User: How can a nanobody grip a helix whose greasy side chains lie beside charged ones, while also meeting the exposed backbone of a nearby strand? That is the problem at this site on an HK97 gp10 family phage protein from Limosilactobacillus.

Target: MSKNFVKLEGITELSNGLKDRTHMSDVKAIVKQNGAELQSKAQDNMDQAYTKGYSTGATKRSTSVRIADRGLTAIVGPHTKYFSYLEYGTRFMDAKPTLGPALTYQALRFVDQLNRLFM

Starting nanobody: EVQLVESGGGLVQPGGSLRLSCAASGSTISSYATAWYRQAPGKGRELVAGILSSGSTLYADSVKGRFTISRDNAKNTLYLQMNSLRPEDTAVYYCAFMGLRRGDPGLIAYWGQGTLVTVSS

Predicted structure:
Amino acid sequence: MSKNFVKLEGITELSNGLKDRTHMSDVKAIVKQNGAELQSKAQDNMDQAYTKGYSTGATKRSTSVRIADRGLTAIVGPHTKYFSYLEYGTRFMDAKPTLGPALTYQALRFVDQLNRLFM
Amino acid sequence: EVQLVESGGGLVQPGGSLRLSCAASGSTISSYATAWYRQAPGKGRELVAGILSSGSTLYADSVKGRFTISRDNAKNTLYLQMNSLRPEDTAVYYCAFMGLRRGDPGLIAYWGQGTLVTVSS
């Protein structure tokens, strides 16, 4: 909620059906690709939602993907201090969600790709 | 905690129709990306259709034009209308609700128990 990022985790409850470790390189590839797609979707959403101000361009430009947990997690988000106000709003400004919607967009594809590995 | 209960599966002839329902409790359906997945024997679970929290829909190529996903926010229920059913559609169908985990901002998914659809003459 108050974080500037979201995570795509290749080894989670969503992927608990993984029966052996021979698919780990495939999981890492899916995490990396979906992380890049999530970053792009969030940036596209920012282009559409953020219509004024120097700081909105800074938020888009600061949006990065970091790979963690030995390739099994993608961490995606911007690095500006303004992001939480833009995403969640304030009592003086309506929310302009970008990263949350990008995550929900990417989630269905991510889970589909992971599930196909486990069977 | 979110709980999902699927219904509407059964045996149907090729060309027939079924409507699957997924009743949700413990949270509001409109807060999630919601979808139907299916798993045929000996195969992986695959995405069939989804509705994003925005209302946008997506479909697997194999079901486009035959299946329609919808939701009724007032009834907190997700639907899958399946028309022109084929033997290849035989599978256990699962509904899934996916959202952002609170505190640790990863994905969380809730799954139903599955409902069996058998398409056979």

Model: It has to cover the nonpolar surface without stranding polar groups. Here the binder's framework and CDR loops surround target L108 and V111, while CDR3 reaches the strand at target K7. Numbering is sequential along each chain, not an antibody scheme. All structures and outcomes here are computed, not measured.

User: The first step is P105->R. Binder P105 rests on target K3 and F5 and pairs backbones with K7. Is predicted binding better or worse?

Model: Neither, it's about the same, so the starting sequence remains the working design. Arginine keeps those contacts and adds hydrogen bonds to target Y88 and the F5 backbone, while binder A109 leaves target L14. The strand pairing evidently doesn't require proline.

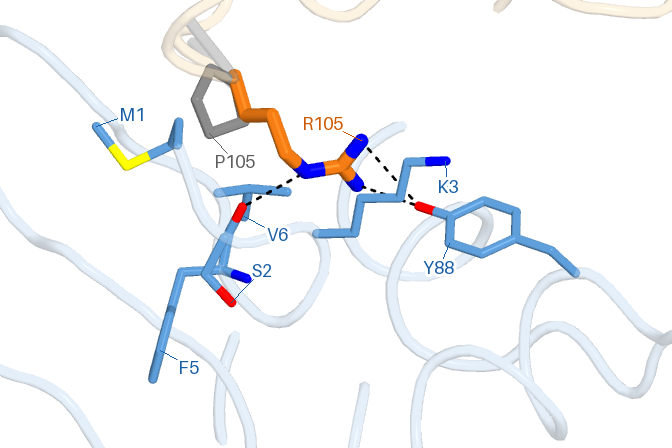
P105->R near target K3, F5 and Y88, with the old side chain gray, the new one orange and target residues blue. These views use one predicted model apiece and draw its polar contacts as dashes; the text follows the consensus of the predictions, so the two can differ.

User: What is expected of G50->S/L52->F/R102->S? In CDR2, G50 grazes target L108 and L52 lies against Y105 and L108; binder R102 has no stable contact.

Model: Probably greatly diminished binding. No reliable pose emerges. The larger CDR2 side chains may crowd the helix, but no single replacement can be blamed.

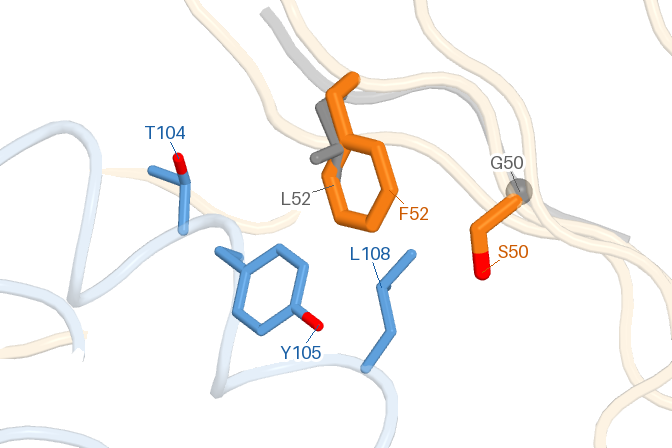
G50->S and L52->F on the earlier pose, near target T104, Y105 and L108.

User: Does L58->Q enhance binding? This CDR2 leucine only brushes target L108.

Model: Yes, predicted binding is enhanced, and this becomes the working design. Glutamine lightly touches target Y105 and L108, while binder A35 and A109 lose packing. The contacts don't explain the gain, though a polar group may suit this edge position.

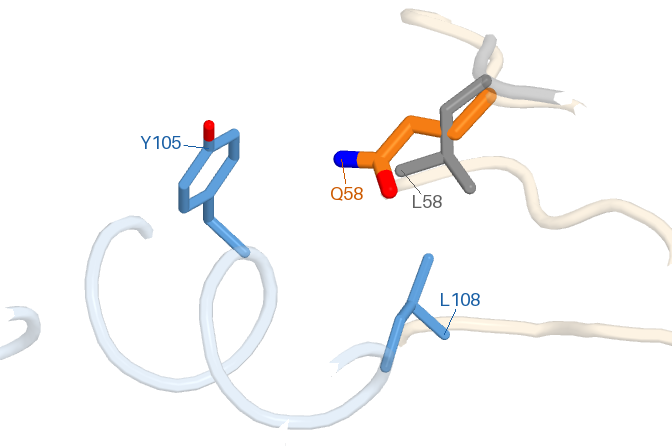
L58->Q beside target Y105 and L108.

User: Is L52->A/L100->N better or worse? Binder L52 covers target Y105 and L108, and L100 in CDR3 meets target V6 and L103.

Model: Better; predicted binding improves, and both carry forward. A52 keeps target Y105 and N100 keeps L103. Binder A33 gains packing on target L108, while binder S53 and Q58 hydrogen-bond to target T104 and the Y105 backbone, respectively. Together, the replacements may let the loops settle closer.

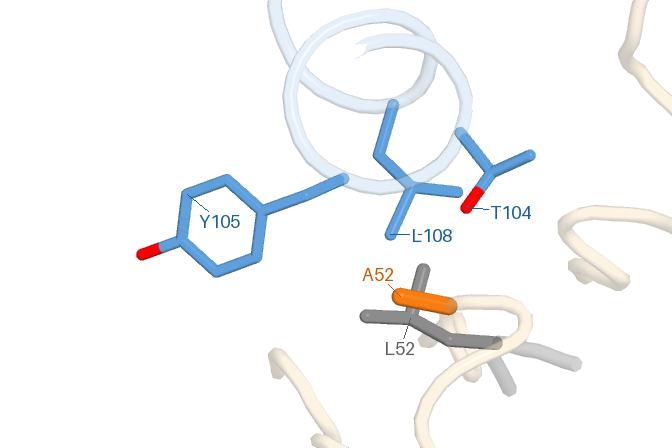
L52->A near target T104, Y105 and L108.

User: What should I expect from A35->Y/S53->Y/P105->Y? Binder A35 skims target L108, S53 hydrogen-bonds to T104, and P105 lines the segment from K3 to K7.

Model: Probably much weaker binding. The model finds no convincing placement, perhaps because three bulky rings cannot all fit.

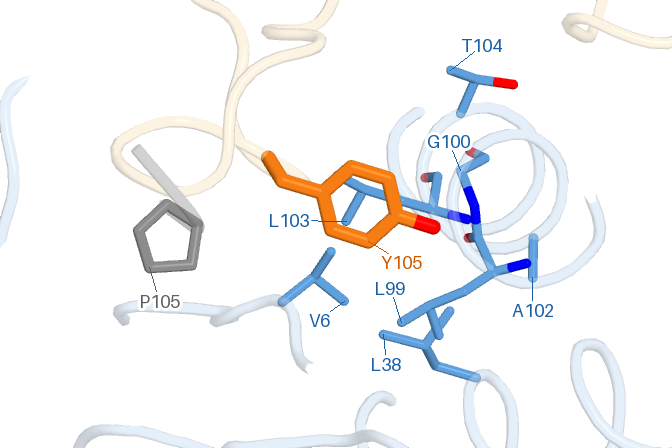
P105->Y on the earlier pose, near target V6, L99 and L103.

User: Is binding enhanced by D104->G? This CDR3 aspartate initially pairs with target K7, but has no lasting contact in the working design.

Model: No, the prediction falls sharply. Glycine makes no lasting contact either, so contacts don't explain it. Added flexibility might unsettle the loop in this sequence.

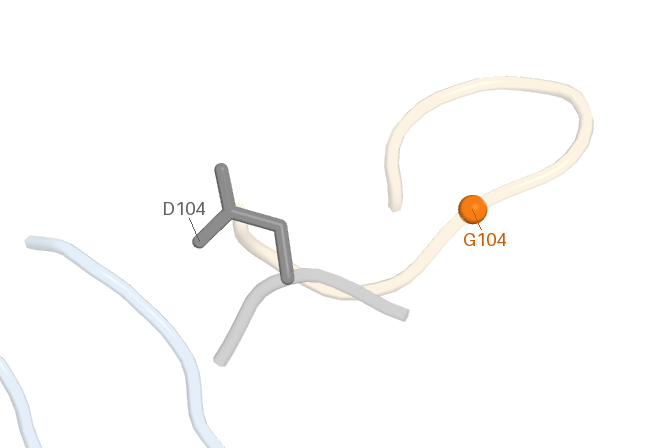
D104->G, with the old binder laid onto the new pose and no target residue close enough to draw.

User: Is D104->G/I108->T better or worse than the working design? Binder D104 has no regular partner, and I108 in CDR3 leans on target E13.

Model: Worse; predicted binding drops, though less than with D104->G alone. G104 still lacks a partner, and T108 only grazes target E13 and L14. Threonine seems to soften the loss, for reasons the contacts don't reveal.

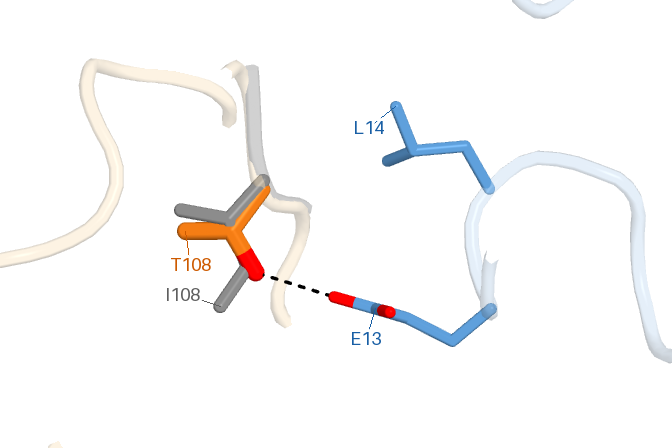
I108->T beside target E13 and L14.

User: What is the expected outcome of G103->A? This CDR3 glycine is just within reach of target M1 and K3.

Model: Probably severely diminished binding. Alanine's backbone hydrogen-bonds to target K3, but binder I108 loses target E13. The loop may need a backbone bend that glycine makes most easily.

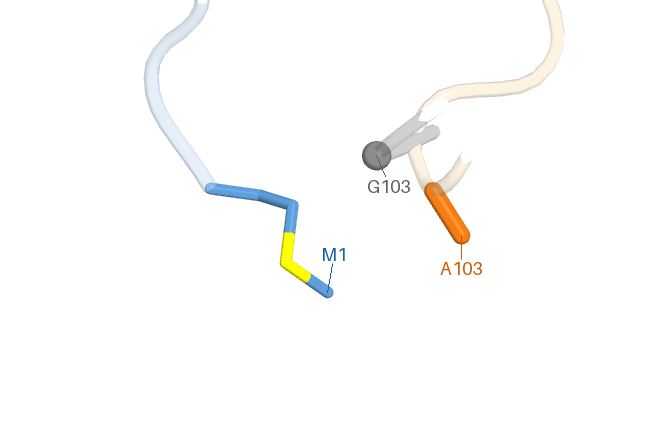
G103->A near target M1.

User: Does D104->G/L107->F enhance binding? Binder D104 has no steady partner. L107 in CDR3 pairs backbones with target K7 and nestles among L8, L14, L103, A107 and F110.

Model: No, predicted binding is far weaker, with no dependable pose. D104->G alone is already costly, so this says little about phenylalanine.

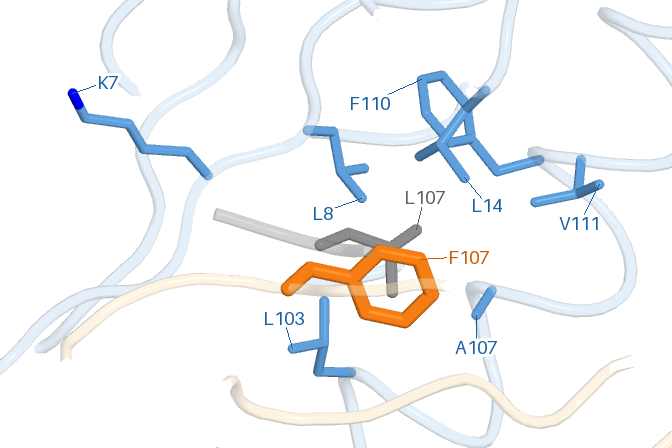
L107->F on the earlier pose, among target L8, L14, L103, A107 and F110.

User: Better or worse with M98->L/G106->L/I108->P? In CDR3, M98 spans target A107, L108 and V111, G106 brushes K7 and E9, and I108 touches E13.

Model: Much worse; predicted binding drops and the placement is uncertain. Branched side chains and a rigid proline could each distort the loop, but their effects aren't separated.

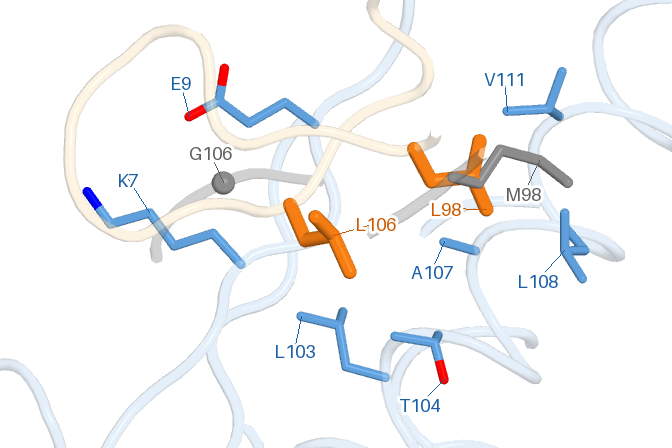
M98->L and G106->L near target K7, E9, A107, L108 and V111.

User: What is expected of G103->Q, at the glycine that skims target M1 and K3?

Model: Probably a large loss of binding. No trustworthy pose appears. Alanine and glutamine both fare badly, which suggests the cost lies in giving up glycine.

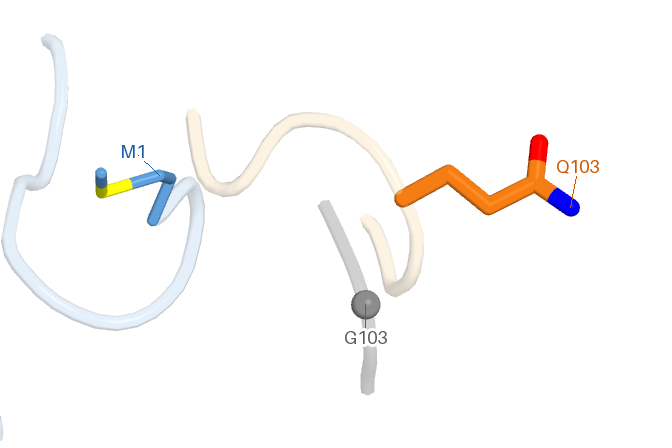
G103->Q near target M1.

User: Is binding enhanced by A33->Y/Q58->V? A33 in CDR1 sits against target T104 and L108; binder Q58 touches L108 and hydrogen-bonds to the Y105 backbone.

Model: No, it is predicted to be greatly diminished, without a credible pose. Tyrosine may be too large against the helix, and valine cannot make that side-chain hydrogen bond. Either could matter.

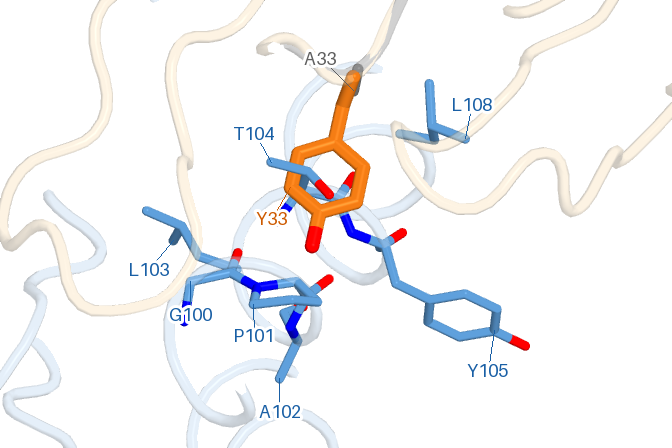
A33->Y on the earlier pose, near target T104, Y105 and L108.

User: Is D104->G/L107->F/I108->T better or worse? Binder D104 has no firm contact, L107 occupies the hydrophobic pocket by target K7, and I108 meets E13.

Model: Better; predicted binding improves, and all three join the working design. F107 contacts target L8, L103, A107, F110 and now V111, giving up L14 and the K7 backbone bond. G104 and T108 have no steady partners. Binder A35, R45 and M98 gain contacts with target L108, N115 and T104, respectively, while binder S53 releases T104. Since both pairs tried earlier lose ground, the replacements appear interdependent: the smaller neighbors may together let the ring seat itself.

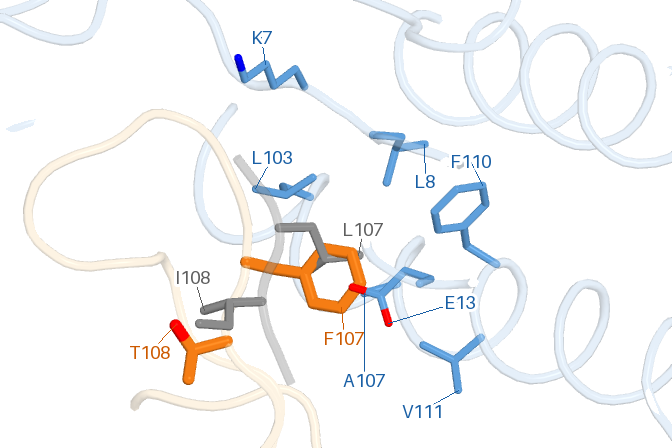
L107->F and I108->T near target L8, E13, L103, F110 and V111.

User: What should I expect from G50->A/G104->L/P105->T? Binder G50 grazes target L108, G104 has no stable contact, and P105 lies along F5, V6 and K7.

Model: Probably much diminished binding. A50 presses on target L108, L104 finds no partner, and T105 touches K3 and F5, keeping the K7 backbone bond. Binder Q58 loses target Y105. Poorer loop fit is plausible, but the cause isn't isolated.

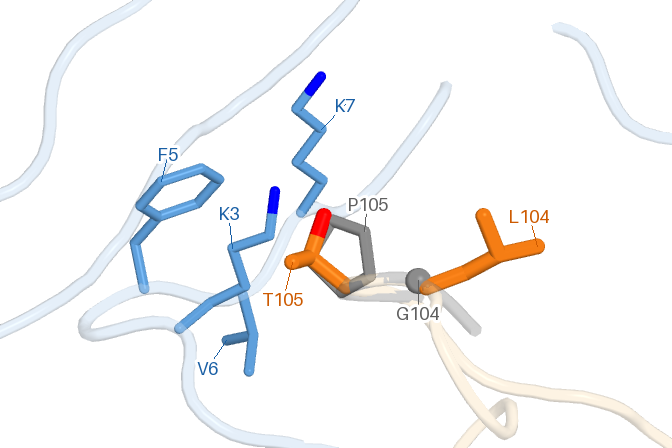
G104->L and P105->T near target K3, F5, V6 and K7.

User: Does S56->K/P105->T enhance binding? S56 in CDR2 just reaches target Y105, and binder P105 lines the strand.

Model: No, predicted binding falls steeply. K56 contacts target Y105 but brings its positive charge near target K41. T105 keeps only the K7 backbone bond. Repulsion and lost packing may both contribute.

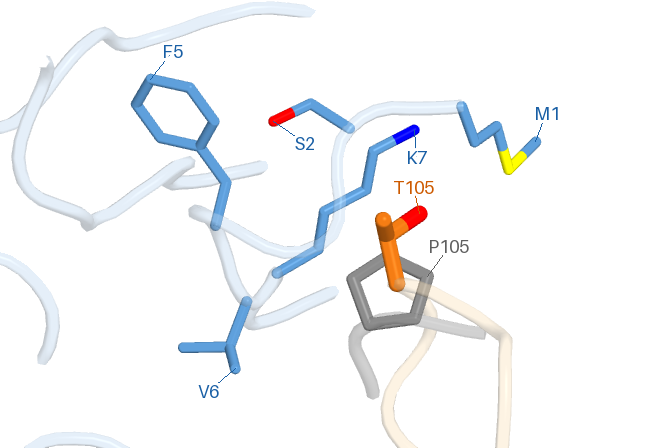
P105->T near target F5, V6 and K7.

User: Better or worse with I51->V/G103->L/P105->A? I51 in CDR2 skims target Y105 and L108, binder G103 now has no regular partner, and P105 follows the strand.

Model: Worse; predicted binding drops. The pose shifts: V51 grazes target L108, L103 reaches target Y88 and L99, and A105 loses the K7 backbone bond. Binder A52 and S53 engage target T104, but the recent gains at binder A35, R45 and M98 vanish. The new contacts apparently don't repay the rearrangement.

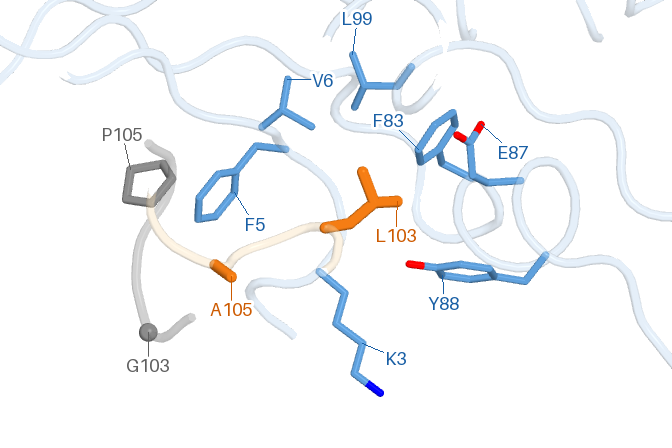
G103->L and P105->A near target F5, Y88 and L99, with the old binder laid onto the new pose.

User: What is expected of N100->D/F107->P? Binder N100 hydrogen-bonds to the backbone of target G100, and F107 fills the pocket.

Model: Probably far weaker binding, with no well-defined pose. Aspartate lacks asparagine's side-chain hydrogen-bond donor, and proline would likely leave the pocket underfilled. Their shares are unknown.

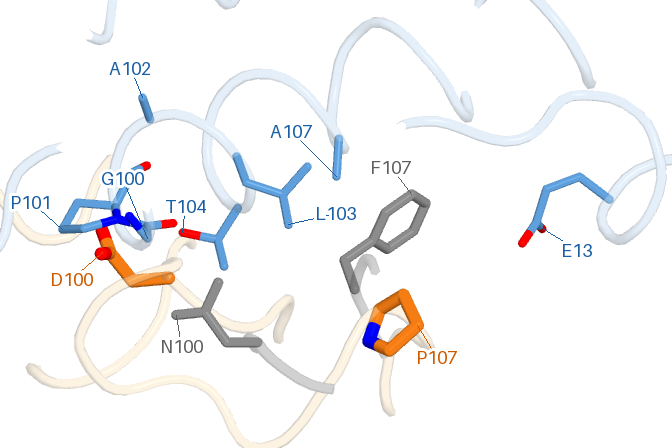
N100->D and F107->P on the earlier pose, near target G100, L103 and A107.

User: Is binding enhanced by S56->L/G99->K? Binder S56 brushes target Y105, and G99 in CDR3 brushes T104.

Model: No, it is predicted to be sharply diminished. L56 rests on target Y105, while K99 finds no stable partner. Replacing glycine may disturb CDR3, though the contacts leave the cause open.

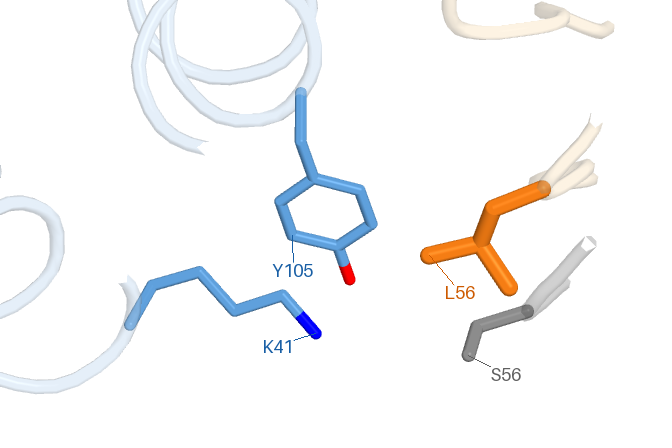
S56->L near target K41 and Y105.

User: Which design comes out best overall, and what does this target want?

Model: The best carries L52->A/L58->Q/L100->N/D104->G/L107->F/I108->T. It is predicted to bind far better than the start, with a confidently modelled interface.

Final nanobody: EVQLVESGGGLVQPGGSLRLSCAASGSTISSYATAWYRQAPGKGRELVAGIASSGSTQYADSVKGRFTISRDNAKNTLYLQMNSLRPEDTAVYYCAFMGNRRGGPGFTAYWGQGTLVTVSS

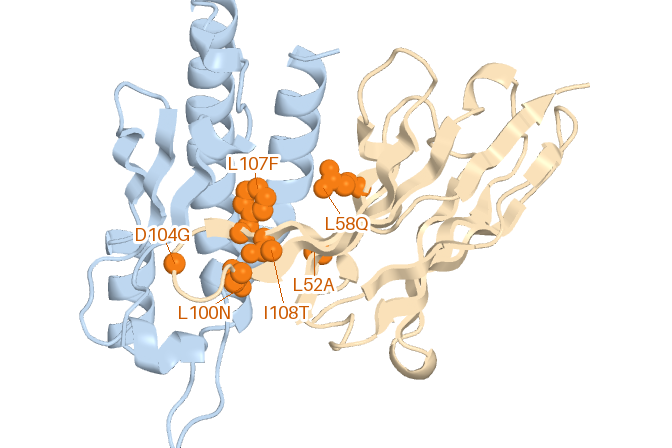
The whole final complex, with the target pale blue, the binder pale orange and the changed side chains as orange spheres.

The predictions favor close nonpolar cover of the target helix from T104 to V111, supplied by small binder residues A33, A35 and A52 alongside Y37, L47, M98 and W111. The pocket around target L8, L103 and F110 wants a large hydrophobe, with binder F107 favored in the company of G104 and T108. Binder P105 pairs with the strand at target K7, though arginine also serves there in the starting design.

Around that core, the predictions favor neutral amides at binder 58 and 100, and retain salt bridges from binder R101 to target E9 and binder E46 to target R116. They argue against replacing binder G103 or introducing D104->G alone. More tentatively, since the evidence comes from combined replacements, they disfavor bulky rings against the helix, new prolines in CDR3 and positive charge near target K41.